User: The target is the ribonuclease P protein component from Cyanophyceae: MALPKANRLKSRHDFQAVFREGLRRNSSHFTLRALKPSSAKKSSLDTAAKTQPADDVQDIPSTLIGVSISTKVSKRAVVRNRIKRQITAAMQQLLPRLAPGWKLVVIVKPTAAESKCGSQQFLQELEQLLAQTEVLHGHS

The starting design is a 78-residue minibinder: SLDEFLQYLFNGEDVELTPREVSSYVDEMYRILRRNGASSRMMRIMRRIRRYARRGRVEDAVDLIHENIEEIMYYLGQ

Structure prediction before any mutation:
Amino acid sequence: MALPKANRLKSRHDFQAVFREGLRRNSSHFTLRALKPSSAKKSSLDTAAKTQPADDVQDIPSTLIGVSISTKVSKRAVVRNRIKRQITAAMQQLLPRLAPGWKLVVIVKPTAAESKCGSQQFLQELEQLLAQTEVLHGHS
Amino acid sequence: SLDEFLQYLFNGEDVELTPREVSSYVDEMYRILRRNGASSRMMRIMRRIRRYARRGRVEDAVDLIHENIEEIMYYLGQ
């Protein structure tokens, strides 16, 4: 699995926020749940009262990603692991183009096992899916 | 912790859990969903997940979690 640890969803609160409040978009092989940054995190309200460390103000949080895949996609762990690796590789290539501060979950549909497209086709599909959620920089 | 279980479910490569640990986290998830008012249908599914986990059938429990991941996570937030 190639996705950097800094880009992995970790906390229950973050996972839940994605599933309760995140946008939902569908493609042939995936459902994307995408949560916008809650505020620019550069909130200037009561700046003196907050007294933020300068480092925290300048550090925009990395976008966090999780992948969900069930045996309905494939009963074979080898196949599920291969698909998961293809998705994480695609997401890693897209990372430089993602707006910071988002939280994303990619849910794999059963149809993903019927495709032998590999990472490039999943990359194109994920890119198009992400473009519909405002998470991609510079997309229409 | 439940955070660790979620990392296992969504990002598994860095987290190793024993069947007993999975069972404990599933029990915790079950209690949270019941407390948070999940429907009778959802609680029946959660009982099936719990039964798998308590019997050491980790993959079956995890698979059923993923089949219902959106609903489970909806109720898991407190």

Where do they meet?

Advisor: The target site combines helical residues, including R12, F15 and F19, a strand surface with R24, R33, G66 to S68 and I107, and loops around R8 and T71. It offers hydrophobic patches among many positive charges. The binder approaches mainly with its first and fourth helices. Every structure and outcome here comes from computational prediction, with nothing measured.

User: Binder E67, in the fourth helix, rests against target K72. Does the E67→Y variant gain or lose affinity?

Advisor: Neither, in the prediction, so the starting design remains the current lead. Tyrosine also rests against K72, while two binder contacts with target R8 disappear. The ring seems to offer no net advantage here.

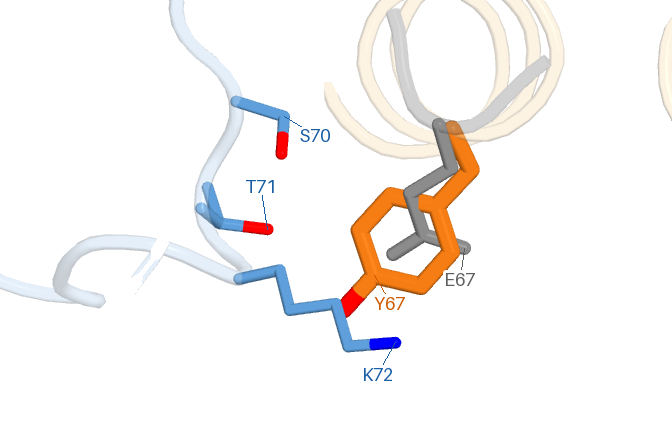
E67→Y beside target S70, T71 and K72, with the old side chain gray, the new one orange and target residues blue. These views use one predicted model apiece and draw its polar contacts as dashes; the text counts only contacts that most of the models share.

User: Binder N11, in the first helix, touches target R8 and hydrogen-bonds to the L9 backbone. Does N11→Y make the binder stick better?

Advisor: Yes, predicted binding improves greatly, and this becomes the current lead. Tyrosine keeps both contacts, packs against target G66 and adds a hydrogen bond to the I65 backbone. Its length probably lets it bridge loop and strand, with the ring covering surface and the hydroxyl finding a polar partner.

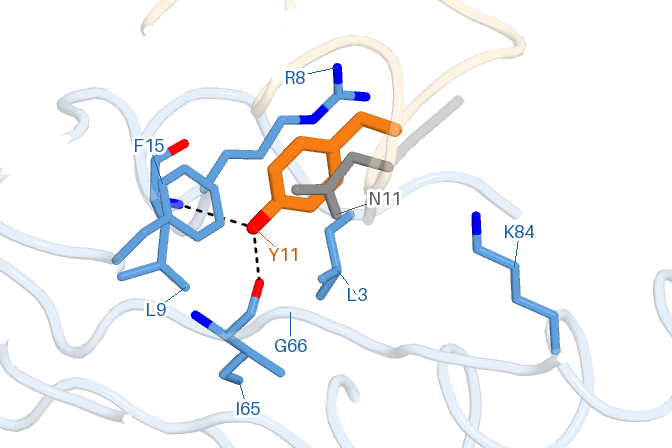
N11→Y among target R8, L9, I65 and G66.

User: Next door, binder F10 lies against target F15, F19, G66 and V67, and its backbone bonds to K84. Is F10→L expected to enhance or reduce affinity?

Advisor: It is expected to reduce it. Leucine keeps the backbone bond, but of those packing partners only F15 remains. Although hydrophobic, it is probably too small to cover the patch as a flat ring does.

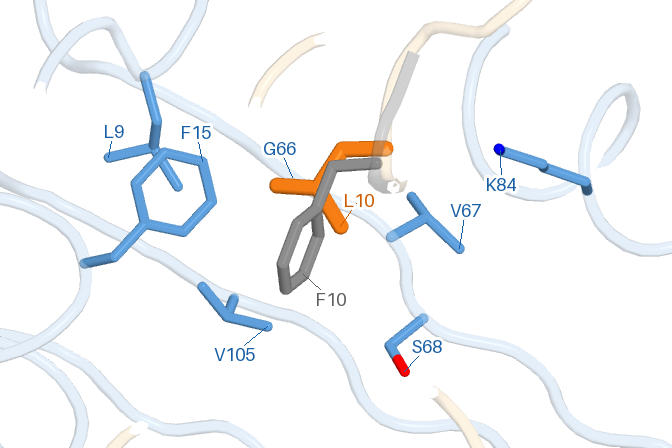
F10→L near target F15, G66, V67 and K84.

User: Binder Y11 spans target R8, L9, I65 and G66. What happens to binding with Y11→G?

Advisor: Predicted binding decreases. Glycine makes no lasting contact with the target, which suggests that the tyrosine side chain itself matters. Glycine may also loosen the helix.

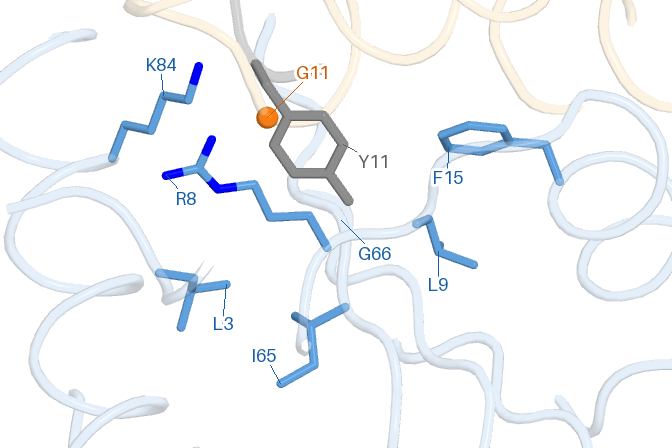
Y11→G among target R8, L9, I65 and G66.

User: Binder F10 sits on the patch around target F15 and F19. Does F10→Y gain or lose affinity against the current lead?

Advisor: It loses a great deal of predicted affinity. The model cannot place the complex reliably, so there are no new contacts to read. One possibility is that the added hydroxyl has neither room nor a partner in this patch.

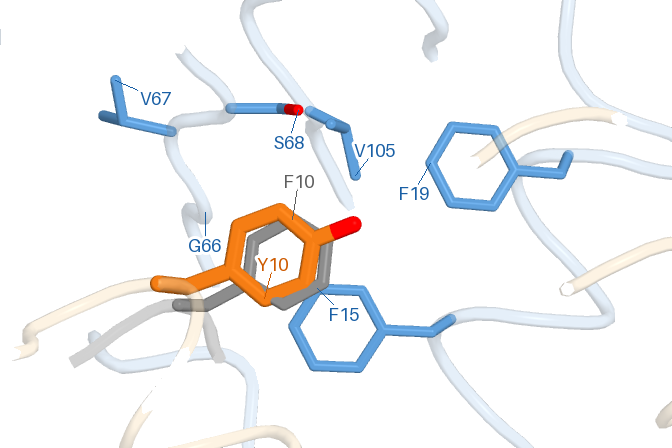
F10→Y with target F15, F19, G66 and V67.

User: Binder D3, early in the first helix, touches target S11 and hydrogen-bonds to the R12 backbone. Does D3→S help it stick?

Advisor: Yes, modelled binding improves, and the current lead now carries S3 and Y11. Serine makes the same contacts, while binder Q7 shifts from target L9 to K10. A small, neutral hydrogen-bonding group may fit more comfortably, though the contacts do not clearly explain the gain.

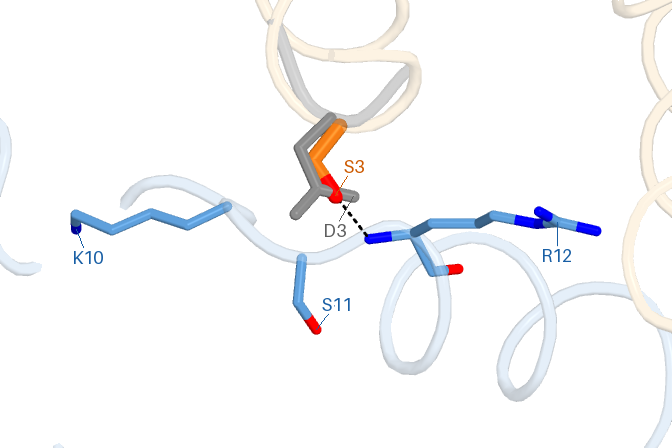
D3→S beside target K10, S11 and R12.

User: Binder G77, at the end of the fourth helix, only grazes target Q16 and R20. Should G77→S enhance or reduce affinity?

Advisor: It is expected to do neither, and the current lead keeps glycine. Serine settles against both residues, but binder F10 loses touch with target S68. A little extra packing at this edge apparently counts for little by itself.

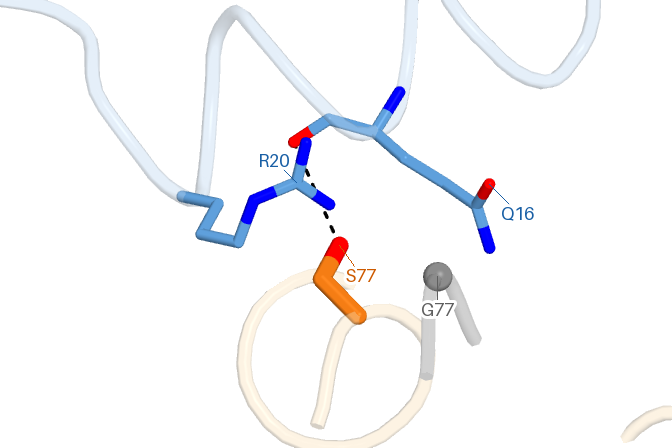
G77→S next to target Q16 and R20.

User: Binder E70 packs against target F19 and I107 and forms salt bridges with R24 and R33, while G77 skims Q16 and R20. What happens with E70→Y and G77→D together?

Advisor: Predicted binding drops sharply. Y70 lies against target F19, R33 and I107 but forms neither salt bridge. D77 touches Q16 and pairs with R20, and binder I69 leaves target I107. Losing the charge between two arginines is a plausible cause, though the replacements cannot be judged separately.

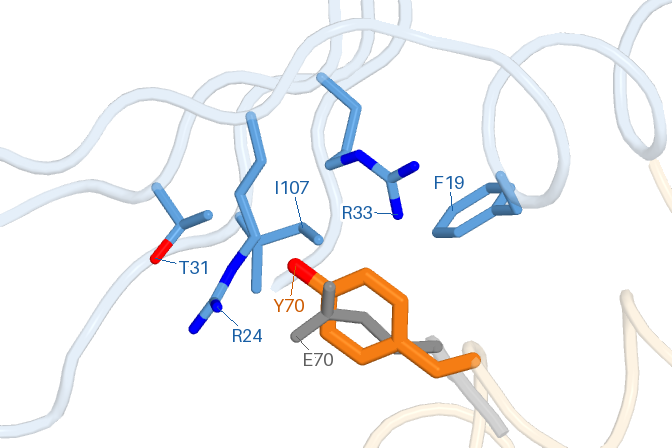
E70→Y among target F19, R24, R33 and I107.

User: The binder's last residue, Q78, hardly reaches target R20. Does Q78→N gain or lose affinity?

Advisor: Neither gain nor loss is predicted, so Q78 stays. The shorter amide brushes target R12 instead. This terminus is probably too loosely engaged for the difference to matter.

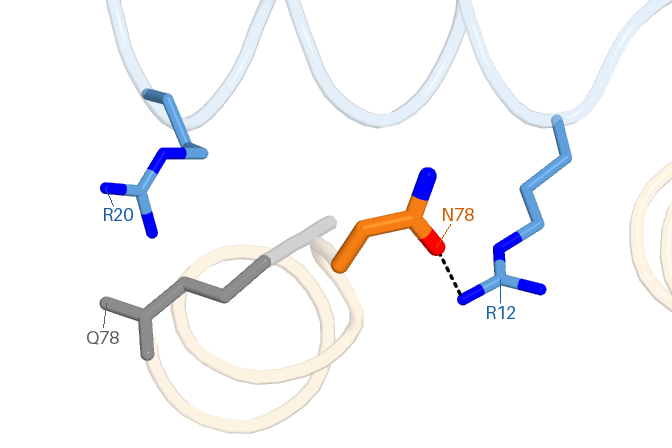
Q78→N near target R12 and R20.

User: Binder L6 packs against target R12 and F15, and E13, in the loop after the first helix, grazes target A2. Do L6→I and E13→T together improve binding?

Advisor: No, computed binding is much worse. I6 keeps the same partners, T13 has no stable contact, and binder L76 loses a backbone bond to target R12. These small changes do not explain so large a drop. Isoleucine's branching near the backbone might disturb the helix, or the lost negative charge might matter.

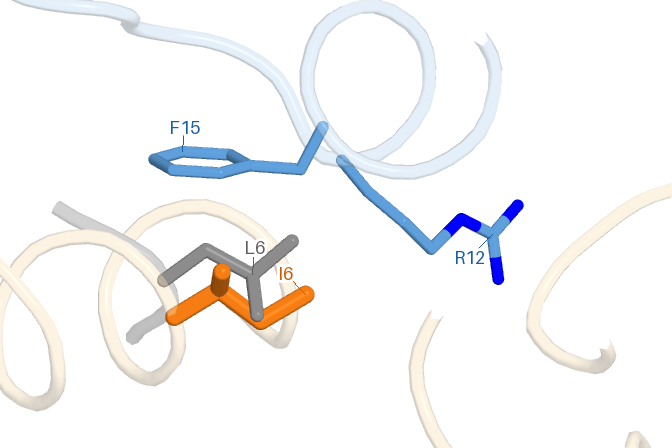
L6→I against target R12 and F15.

User: Binder Y11 packs against target R8, L9 and G66, bonding to the L9 and I65 backbones. Is Y11→D expected to enhance or reduce affinity?

Advisor: A large reduction is expected. Aspartate makes only glancing contact with target R8 and K84, with no salt bridge. Even beside positive residues, a short acid apparently cannot substitute for the ring's reach and hydrogen bonding.

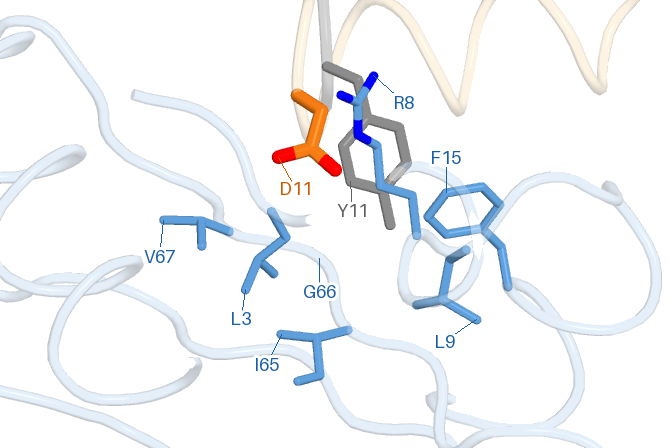
Y11→D near target R8, L9, I65 and G66.

User: With binder Y11 still making those contacts, what does Y11→V do to binding?

Advisor: Binding decreases in the model. Valine touches target R8 and bonds through its backbone to K84, but loses L9, I65 and G66. Binder F10 also stops packing against target G66 and V67. A compact hydrophobic group seems unable to span the gap.

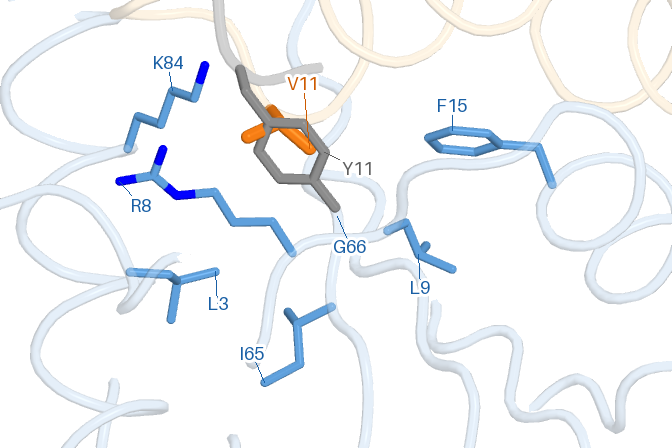
Y11→V among target R8, L9, G66 and K84.

User: Binder S3 touches target S11 and bonds to the R12 backbone. Does S3→Y gain or lose affinity?

Advisor: It loses heavily in the prediction. Tyrosine gives up both contacts and leans on target K10, which binder Q7 no longer packs against. Aspartate and serine both make the backbone bond, so this spot likely suits a short polar side chain.

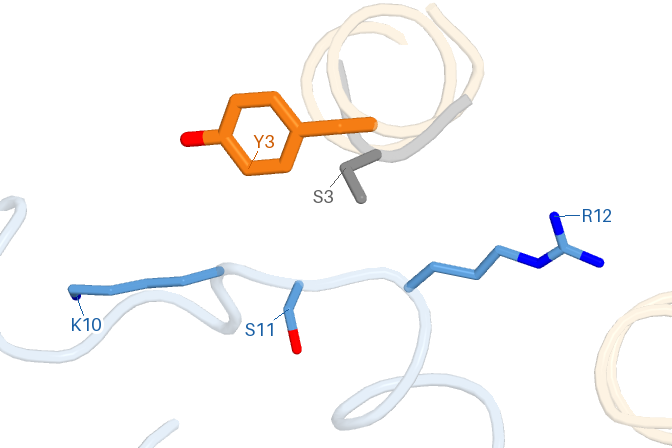
S3→Y beside target K10, S11 and R12.

User: In the current lead, binder F10 covers target F15, F19 and G66 to S68. Does F10→D make it stick better?

Advisor: No, predicted binding is far worse, and no dependable arrangement of the complex emerges. Removing the ring and putting a charge on a largely nonpolar patch is probably costly on both counts.

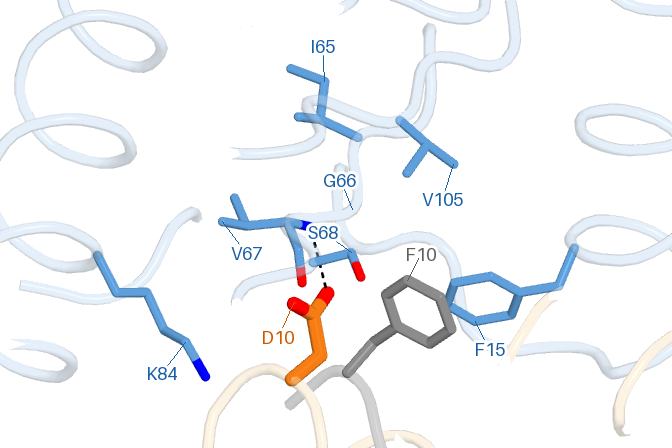
F10→D near target F15, G66, V67 and S68.

User: With binder F10 on that same patch, is F10→Y expected to enhance or reduce affinity now that S3 is present?

Advisor: A steep reduction is expected again, and the binding geometry is again uncertain. Together with the leucine and aspartate variants, this suggests a need for a full-sized ring without a polar tip.

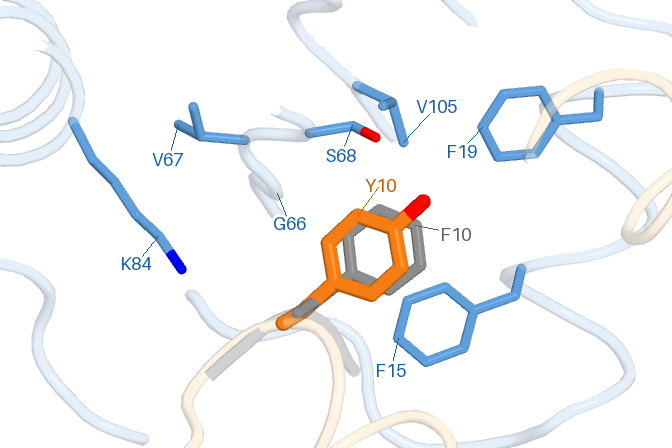
F10→Y with target F15, F19, S68 and V105.

User: Binder I69, in the fourth helix, packs against target F19 and I107. What happens with I69→Y?

Advisor: Predicted binding falls steeply. The model finds no trustworthy placement, so the reason is conjecture: a long ring with a hydroxyl may overfill a hydrophobic space that accommodates isoleucine.

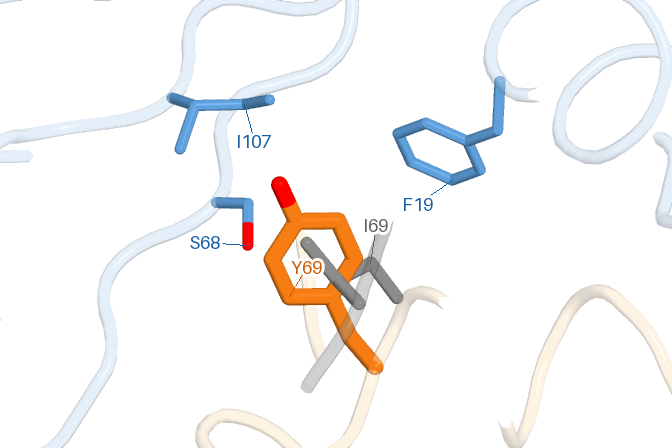
I69→Y near target F19, S68 and I107.

User: Binder E67 rests on target K72, and G77 grazes Q16 and R20. Does combining E67→K and G77→S gain or lose affinity?

Advisor: It gains predicted affinity, and both replacements join the current lead. K67 lies along target S70, T71 and K72 and hydrogen-bonds to T71, while S77 packs against Q16 and R20. G77→S alone changes little, which points toward lysine or the combination. The long, flexible chain may follow the loop well despite the like charge of target K72.

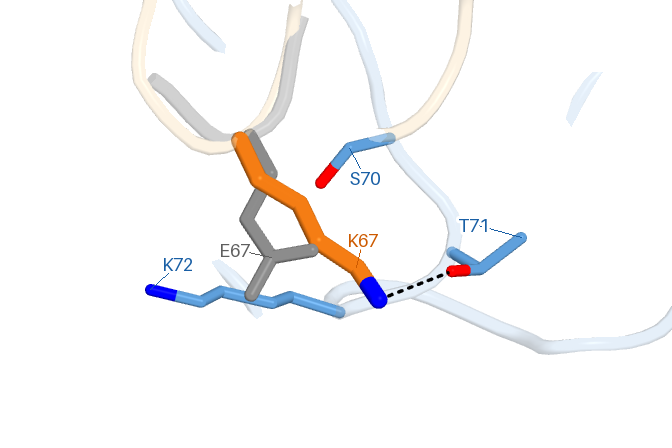
E67→K along target S70, T71 and K72.

User: Binder H66 hydrogen-bonds to target S68 and packs against S68, I69 and S70, while K67 lines the S70 to K72 loop. Do H66→N and K67→E together improve binding?

Advisor: No, modelled binding is worse. N66 keeps only target S70. E67 still touches S70 and K72 and bonds to T71, but binder D63 loses its hydrogen bonds to T71. A new salt bridge from binder E28 to target R12 does not compensate. The grip on this loop probably loosens, though neither replacement can be singled out.

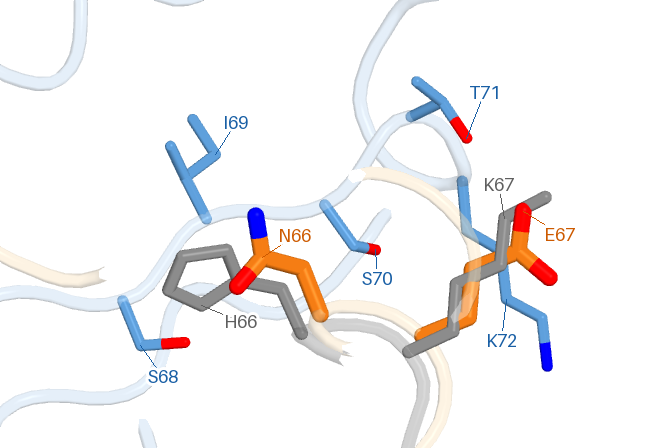
H66→N and K67→E beside target S68 through K72.

User: Which design is best overall, and what does this target want?

Advisor: The best carries D3→S, N11→Y, E67→K and G77→S, with a confidently modelled interface and much stronger predicted binding than the start: SLSEFLQYLFYGEDVELTPREVSSYVDEMYRILRRNGASSRMMRIMRRIRRYARRGRVEDAVDLIHKNIEEIMYYLSQ

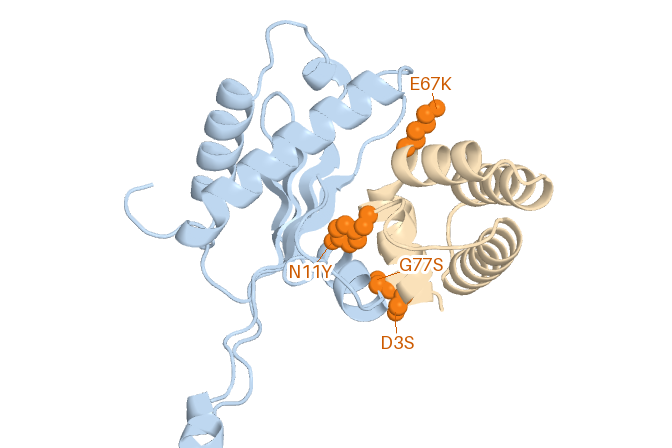
The final complex, with the target pale blue, the binder pale orange and side chains that differ from the start as orange spheres.

On the binder's first helix, the predictions favor phenylalanine at 10 on the patch around target F15 and F19, and tyrosine at 11 reaching the target's L9 and I65 backbones. Position 3 suits a small polar residue, preferably serine, bonding to the target R12 backbone.

On the fourth helix, they favor isoleucine at 69 against target F19 and I107. Evidence from paired replacements also supports glutamate at 70 between target R24 and R33, histidine at 66 and lysine at 67 along the target's S68 to K72 stretch, serine at 77 alongside that lysine, and keeping binder L6 and E13. The terminal position 78 accepts either amide.

The predictions argue against tyrosine at binder positions 3, 10 or 69, smaller side chains at 10 or 11, and especially aspartate at either. Although this target is rich in positive charge, it appears to reward shape and well-placed hydrogen bonds more than simply added acids.